# Mutating a nanobody against a Brevundimonas vesicularis protein

The target is an endonuclease domain-containing protein from Brevundimonas vesicularis.

Target sequence, possibly a single domain: MSLPEVLIWQRIRGHGFRRQHALGVFILDFYRAKDRLCIEIDGQQHDLARDARRDAWLADKDVRTIRIPATAVLNDPDAVAEFILSL

Starting nanobody, numbered sequentially along the chain: QVQLVESGGGLAQAGGSLRLSCAASGRTSGQPIFAWFRQPPGKEREFVAAGFWSSSITYYADSVKGRFTISRDNAKNTVYLQMNSLKPEDTAVYYCAAGNTYDYDSPSSYAYWGQGTQVTVSS

The predicted pose of the binder on its target:
Amino acid sequence: MSLPEVLIWQRIRGHGFRRQHALGVFILDFYRAKDRLCIEIDGQQHDLARDARRDAWLADKDVRTIRIPATAVLNDPDAVAEFILSL
Amino acid sequence: QVQLVESGGGLAQAGGSLRLSCAASGRTSGQPIFAWFRQPPGKEREFVAAGFWSSSITYYADSVKGRFTISRDNAKNTVYLQMNSLKPEDTAVYYCAAGNTYDYDSPSSYAYWGQGTQVTVSS
Repeated sequence: MSLPEVLIWQRIRGHGFRRQHALGVFILDFYRAKDRLCIEIDGQQHDLARDARRDAWLADKDVRTIRIPATAVLNDPDAVAEFILSL
Repeated sequence: QVQLVESGGGLAQAGGSLRLSCAASGRTSGQPIFAWFRQPPGKEREFVAAGFWSSSITYYADSVKGRFTISRDNAKNTVYLQMNSLKPEDTAVYYCAAGNTYDYDSPSSYAYWGQGTQVTVSS
């Protein structure tokens, strides 16, 4: 796990999330099954078109995806976690 | 799908106030982040303010901080922008946006946009 993923996990563990959850061909960074919520921590390099296709595929399976830049986590992991837990 | 409809634009005097509304409908649970952007005449669209349906966290562009307030009414599925101490430089088409990416000041974070409402501030 990357440092941003560790920082988030430390703050959301015990709130119904699983790490590295497999769904279809995708591995979801964090997944809360109760409401089918996927949290993706986006690193420095990512493909916006590929991300849109992934999000659309997941939405077709009733999984909502919320994307968070790794830099946002590094800047203020507490605020990001508060946002995630408010969802 | 989410649909966004802005209202409340119009003509104001410098120093005056306006309140914009953005009525959201459709499947808004997948788009937890909302924002206002504006496009001044002859310029590119620029970030104004952002907020979240389930959180009180807000963000503002430096140019509007202390003068504008973003808010929402979850029961009405409506987002607001209270604009005080208006300046001629605030003249623009204001757009409401909804998205799923915590990069709140980037237009690419928002999949859904309203058609815009004109705000004109005269001296």

None of these binders has been made or tested, and every structure and outcome is a computed prediction.

1. We begin in the binder's CDR3, with asparagine in place of Tyr102. The tyrosine forms a backbone-to-backbone hydrogen bond with target Arg67 and rests against target Ile68, Ala72, Val80 and Phe83. This variant is predicted to bind far less tightly than the starting design, which remains our incumbent, the best so far. No reliable pose emerges. A small polar side chain probably cannot cover that hydrophobic patch.

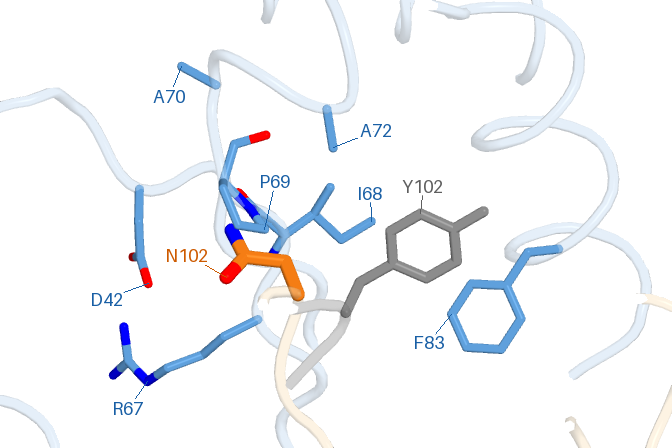
Asparagine in place of Tyr102, laid onto the earlier pose near target Arg67, Ile68, Ala72 and Phe83, with the old side chain gray, the new one orange and target residues blue. Throughout, dashed lines are the polar contacts of just the one model drawn; some don't hold up in repeat predictions, and the text doesn't count them.

2. Next we put phenylalanine in place of Tyr102 and asparagine in place of Asp103, which lies against target Pro69. In the prediction, the pair underperforms the incumbent. Phenylalanine keeps the tyrosine's contacts, while Asn103 only grazes Pro69. The cost could come from the missing hydroxyl, the missing charge or the looser fit.

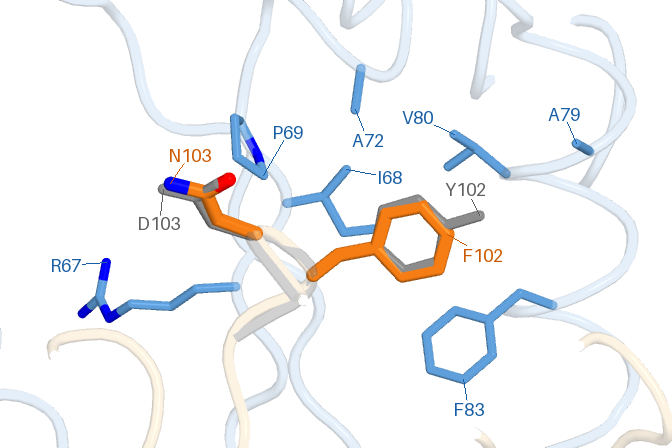
Phenylalanine in place of Tyr102 and asparagine in place of Asp103, with target Arg67, Ile68, Pro69 and Phe83.

3. This round tries serine in place of Thr101, a CDR3 residue that leans on target Arg67. The result is a far stronger predicted hit, and it becomes the incumbent. Yet serine hardly reaches Arg67, so the contacts do not explain the gain. Perhaps shedding a methyl group lets the loop settle more comfortably against the target's strand.

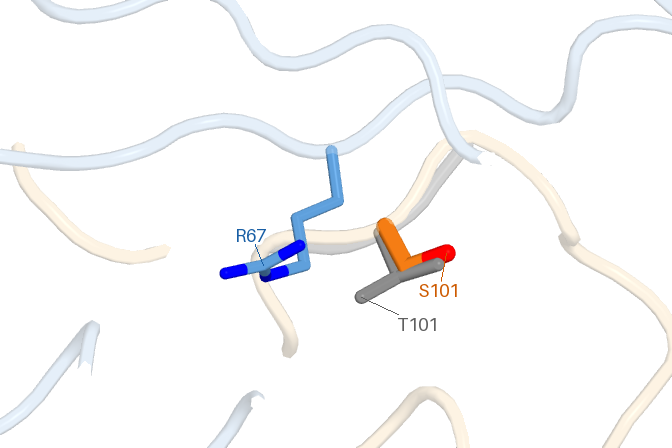
Serine in place of Thr101, beside target Arg67.

4. We move to CDR2, with leucine in place of Ser55, which just brushes target Ser86. Our calculations indicate that this is roughly neutral for complex formation, and the incumbent stays. Leucine lies along the target helix at Glu82, Phe83 and Ser86, but binder Ser54 loses its hydrogen bond to the Ser86 backbone. The two effects may cancel.

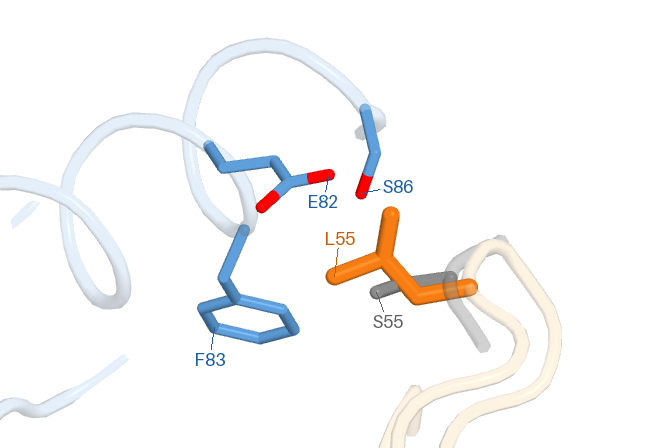
Leucine in place of Ser55, with target Glu82, Phe83 and Ser86.

5. Now take glycine in place of Asn100 in CDR3. In the incumbent, this asparagine hydrogen-bonds to target Asp55 and the Thr65 backbone, and pairs its own backbone with that of Arg67. The glycine variant is predicted to bind far less tightly, and the model cannot place it with confidence. Glycine has no side chain to make hydrogen bonds, and its flexibility may also loosen the backbone pairing.

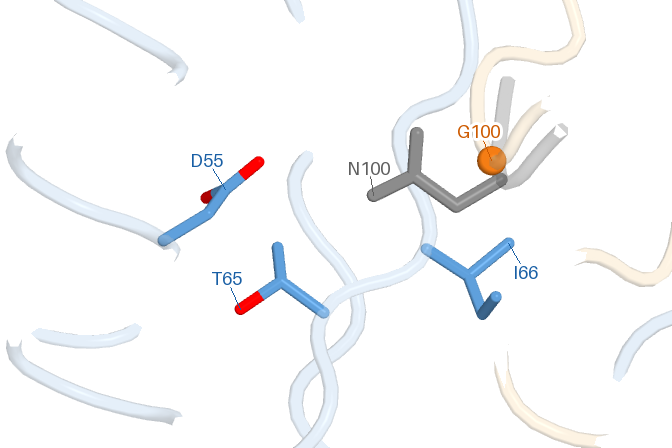
Glycine in place of Asn100, near target Asp55, Thr65 and Ile66.

6. In CDR1 we try isoleucine in place of Pro32, whose ring nestles against target Ile66, Phe83 and Leu87. The mutation is predicted to underperform the incumbent by a wide margin. Isoleucine sits instead against target Arg64, Thr65 and Ile66. Binder Ile33 leaves Phe83, and binder Ser29 and Ser54 lose hydrogen bonds to Arg64 and the Ser86 backbone, respectively. New links form, from binder Arg27 to target Asp60 and from Ser54 to Arg64, but evidently do not compensate. Proline probably holds this loop in a shape that fits.

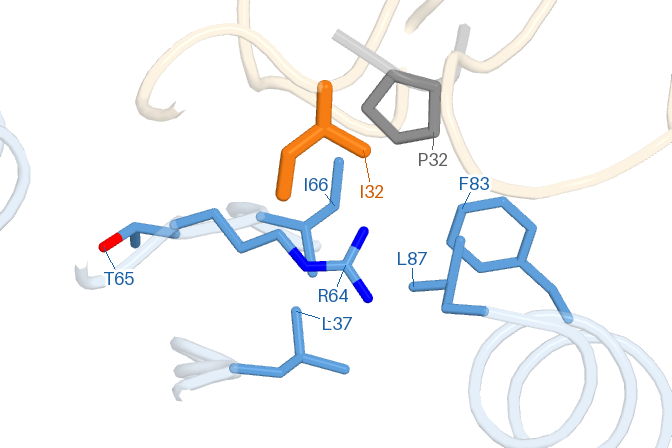
Isoleucine in place of Pro32, with target Arg64, Thr65, Ile66, Phe83 and Leu87.

7. Here we combine tyrosine in place of Gln31, a CDR1 residue with no lasting target contact, and threonine in place of Ser101, which lightly touches target Arg67. The prediction is a far weaker hit than the incumbent, with no dependable pose. Restoring threonine undoes the gain of round 3. The starting design docked confidently with it, though, so the bulky tyrosine may add trouble of its own.

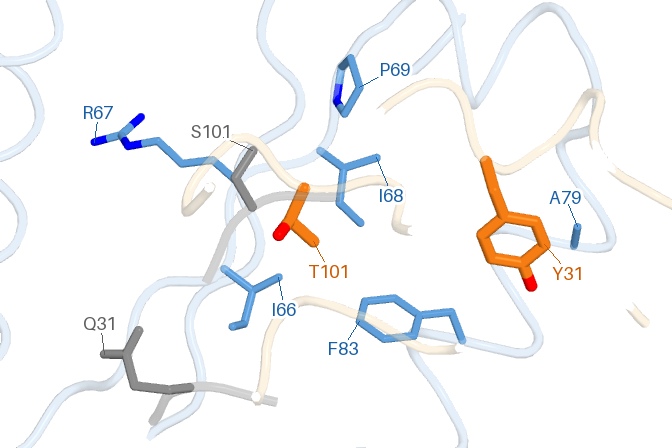
Tyrosine in place of Gln31 and threonine in place of Ser101, with target Ile66, Arg67, Pro69 and Phe83.

8. The next pair is proline in place of Gly30, which skims target Arg64 and Ile66 from CDR1, and arginine in place of Tyr102, the ring on the hydrophobic patch. Our calculations indicate that this strongly disfavors complex formation. There is no trustworthy pose to inspect. Arginine would bring a charge to a nonpolar surface and proline would restrict a flexible backbone, so either could be responsible.

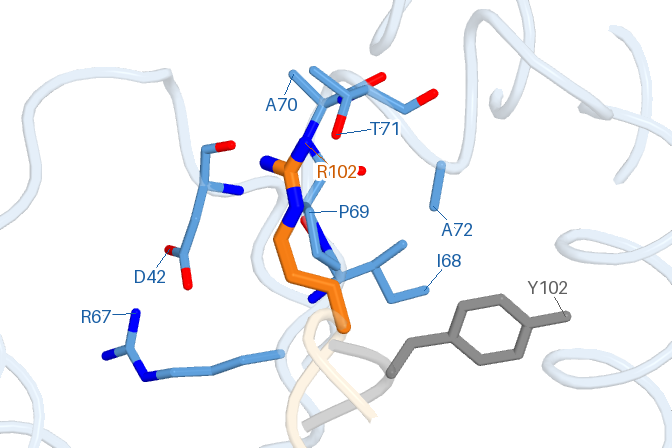
Arginine in place of Tyr102, laid onto the earlier pose near target Arg67, Ile68, Pro69 and Ala72.

9. Back in CDR2, we put arginine in place of Ile57, which rests on Ala79 and Glu82 of the target helix. This variant is predicted to bind more tightly and takes over as the incumbent, carrying Ser101 with it. Arginine keeps the Ala79 contact and adds a salt bridge to Glu82, although binder Ser54 gives up its bond to the Ser86 backbone. A long side chain with a positive tip plausibly suits an alanine beside an acid.

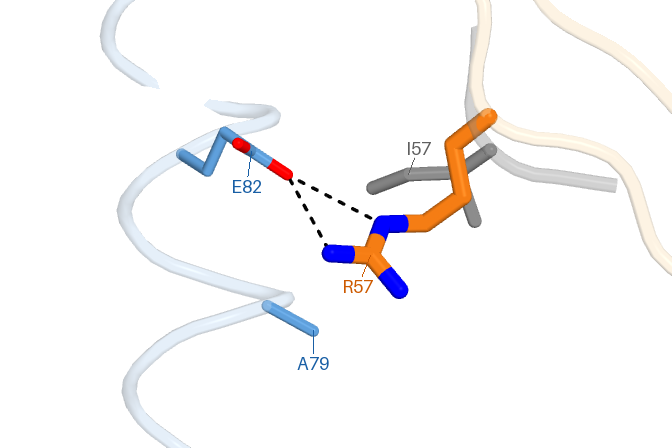
Arginine in place of Ile57, with target Ala79 and Glu82.

10. Now we try valine in place of Ile33, which meets target Phe83 from CDR1, along with threonine in place of Ser101, at the edge of target Arg67. The pair is predicted to fall far short of the incumbent. The shorter valine scarcely reaches Phe83, and threonine presses on Arg67 again. Binder Arg27 gains a salt bridge to target Asp62, and Ser54 recovers its bond to the Ser86 backbone. Given round 3, threonine could explain much of the loss, leaving valine's share unknown.

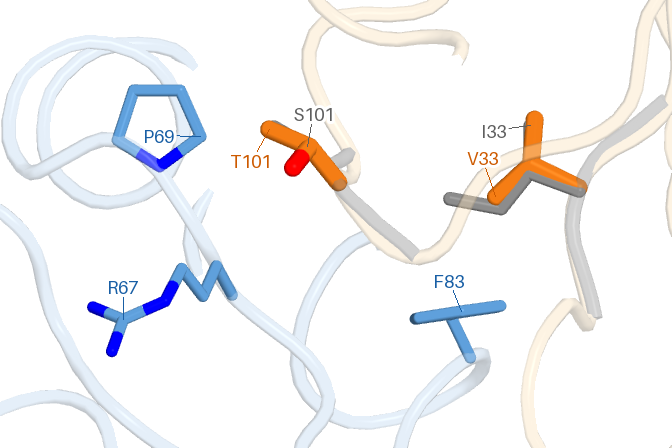
Valine in place of Ile33 and threonine in place of Ser101, with target Arg67, Pro69 and Phe83.

11. Consider asparagine in place of Arg57, the residue that touches target Ala79 and forms the salt bridge with Glu82. This is a weaker predicted hit, so arginine stays. Asparagine makes only glancing contact with Glu82. Being shorter and uncharged, it seems unable to replace either interaction in this design.

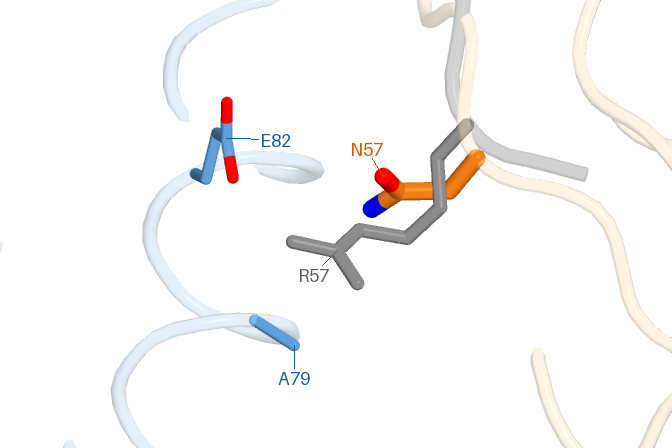
Asparagine in place of Arg57, near target Ala79 and Glu82.

12. Two CDR3 mutations come together: leucine in place of Asn100, which bonds to target Asp55, Thr65 and Arg67, and histidine in place of Asp103, which sits on target Pro69. Our calculations indicate that they strongly disfavor the complex, and no convincing pose is found. Leucine's side chain cannot form hydrogen bonds, which would fit round 5, but histidine may contribute too.

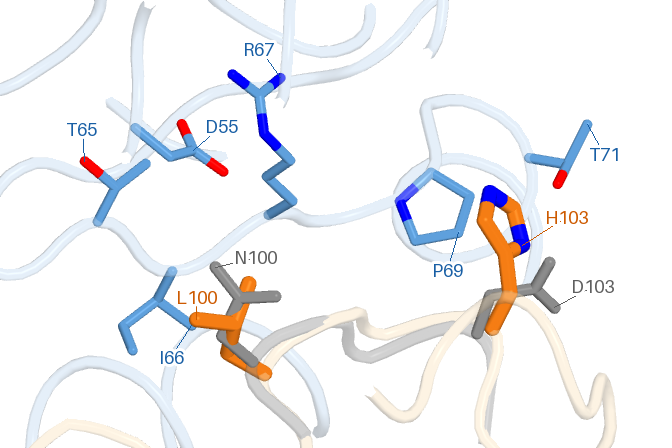
Leucine in place of Asn100 and histidine in place of Asp103, laid onto the earlier pose near target Asp55, Thr65, Arg67 and Pro69.

13. We next put arginine in place of Ser54, which touches and hydrogen-bonds to target Ser86, and serine in place of Asn100, the partner of target Asp55, Thr65 and Arg67. The variant is predicted to bind far less tightly than the incumbent. Arg54 still touches Ser86, now bonding to its backbone, and binder Arg57 gains a salt bridge to target Asp76. Ser100 keeps only the backbone pairing with Arg67. Serine may be too short to reach Asp55 and Thr65, though we cannot separate that from the effect of Arg54.

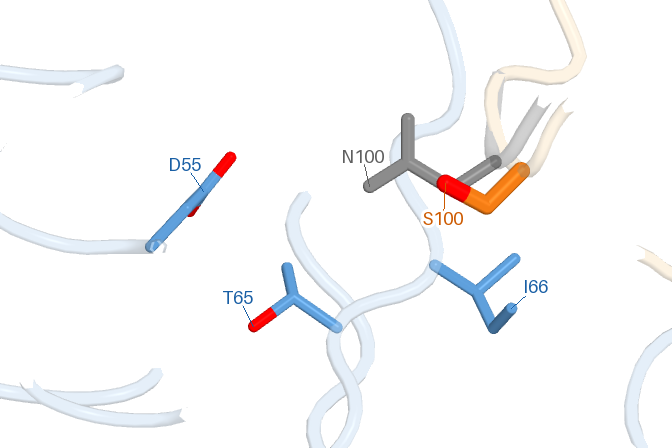
Serine in place of Asn100, near target Asp55, Thr65 and Ile66.

14. This round has aspartate in place of Ser29, whose backbone hydrogen-bonds to target Arg64, and leucine in place of Ser55, at the fringe of target Ser86. The pair is predicted to outperform the incumbent, and both mutations are carried forward. Asp29 keeps the backbone bond, Leu55 covers target Glu82, Phe83 and Ser86, and binder Arg57 adds a hydrogen bond to the target's Ala79 backbone. A negative charge near Arg64 may help, although no salt bridge appears. Leucine alone was neutral in round 4, but that was before Arg57 arrived, so neither mutation can claim the credit.

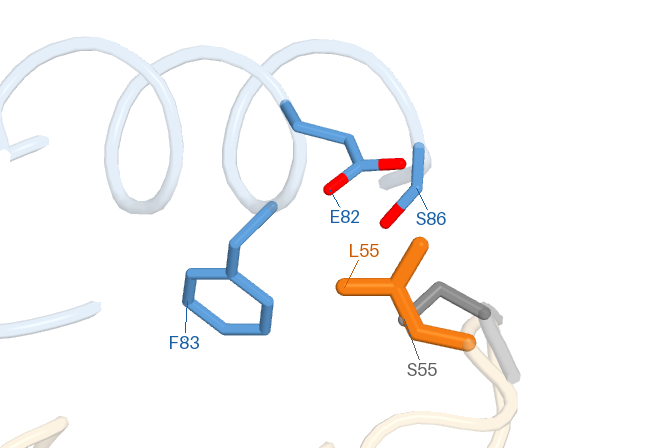
Leucine in place of Ser55, with target Glu82, Phe83 and Ser86.

15. In CDR2 we try valine in place of Phe52, which lies against target Phe83, and glutamine in place of Ser54, the hydrogen-bond partner of target Ser86. The model gives a far weaker hit than the incumbent. Valine still meets Phe83, but glutamine hardly contacts Ser86, and binder Arg57 loses its bond to the Ala79 backbone. The smaller hydrophobic group, the lost hydrogen bonds or both could be at fault.

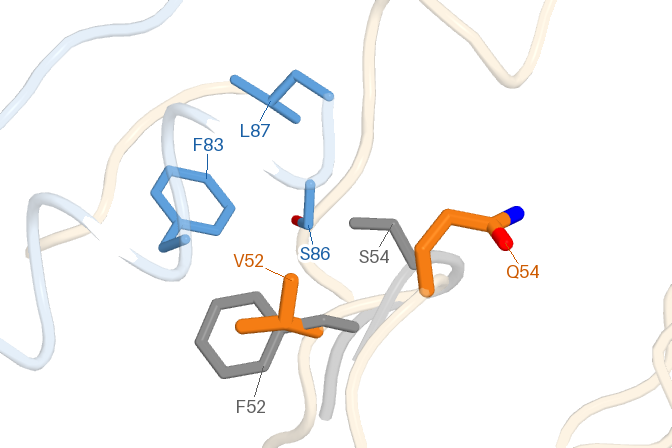
Valine in place of Phe52 and glutamine in place of Ser54, with target Phe83, Ser86 and Leu87.

16. We return to CDR1 for phenylalanine in place of Pro32, the residue tucked against target Ile66, Phe83 and Leu87. Our calculations indicate that this strongly disfavors complex formation, and they settle on no credible pose. Together with round 6, this suggests that hydrophobicity is not enough here. Proline's compact size and constrained backbone probably matter.

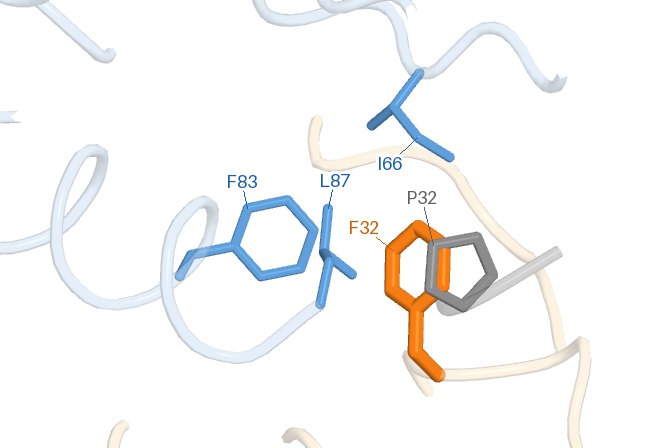
Phenylalanine in place of Pro32, near target Ile66, Phe83 and Leu87.

17. Now we put histidine in place of Asn100, with its bonds to target Asp55, Thr65 and Arg67, and leucine in place of Tyr102, which also pairs with Arg67 and covers the patch around Ile68. This variant is predicted to bind far less tightly, and its placement is uncertain. The broad chemistry is preserved, polar for polar and hydrophobic for hydrophobic, so shape may be important at one or both positions.

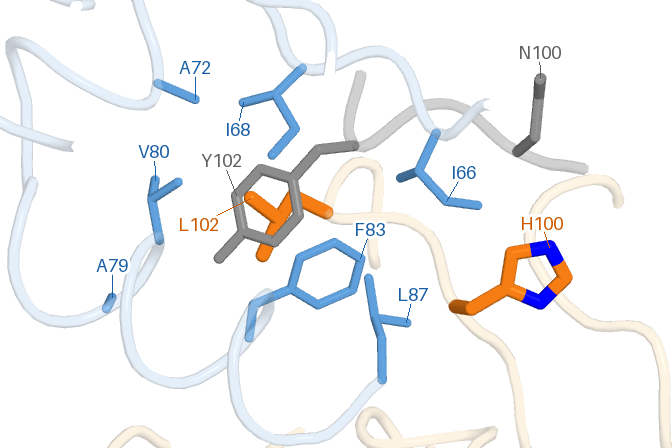
Histidine in place of Asn100 and leucine in place of Tyr102, with target Ile66, Ile68, Val80 and Phe83.

18. We revisit asparagine in place of Arg57, which now hydrogen-bonds to the target's Ala79 backbone as well as touching that residue and bridging to Glu82. The variant is predicted to roughly match the incumbent, which stays. Asparagine makes no persistent target contact, so the contacts do not explain the tie. The same mutation hurt in round 11; perhaps Leu55 and Asp29 make the arginine less necessary.

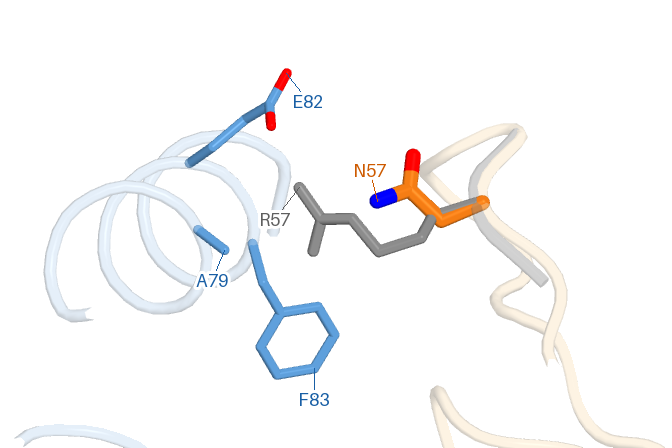
Asparagine in place of Arg57, near target Ala79, Glu82 and Phe83.

The best design overall is the one from round 14, with aspartate in place of Ser29, leucine in place of Ser55, arginine in place of Ile57 and serine in place of Thr101. It has a confidently modelled interface and is predicted to bind far better than the start.

Final sequence: QVQLVESGGGLAQAGGSLRLSCAASGRTDGQPIFAWFRQPPGKEREFVAAGFWSLSRTYYADSVKGRFTISRDNAKNTVYLQMNSLKPEDTAVYYCAAGNSYDYDSPSSYAYWGQGTQVTVSS

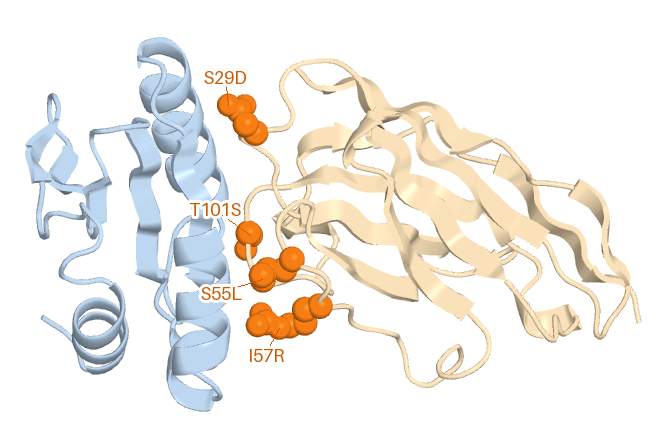
The whole final complex, with the target pale blue, the binder pale orange and the side chains that differ from the start as orange spheres.

So what does this target want? The predictions favor a CDR3 that pairs its backbone with target Arg67 through binder positions 100 and 102. They favor asparagine at 100, to reach target Asp55 and Thr65, and tyrosine at 102, to cover target Ile68, Ala72, Val80 and Phe83. Between them, serine is strongly preferred to threonine. Asp103 rests on target Pro69, but was never changed alone.

Around target Phe83, the favored design keeps the binder's compact Pro32 and hydrophobic Ile33 and Phe52, with the small Ser54 bonding to target Ser86. Of these, only Pro32 was tested by itself. Along the same helix, the predictions favor arginine at binder position 57, facing target Glu82, although its advantage over asparagine fades once Leu55 and Asp29 are present. Those two are supported only as a pair.

The predictions argue against replacing Asn100, putting a small polar residue at 102, or putting a larger hydrophobic one at 32. They also caution against judging a design by added contacts: leucine at 55 initially touches more of the target for no predicted gain, while serine at 101 touches less and brings the largest predicted improvement.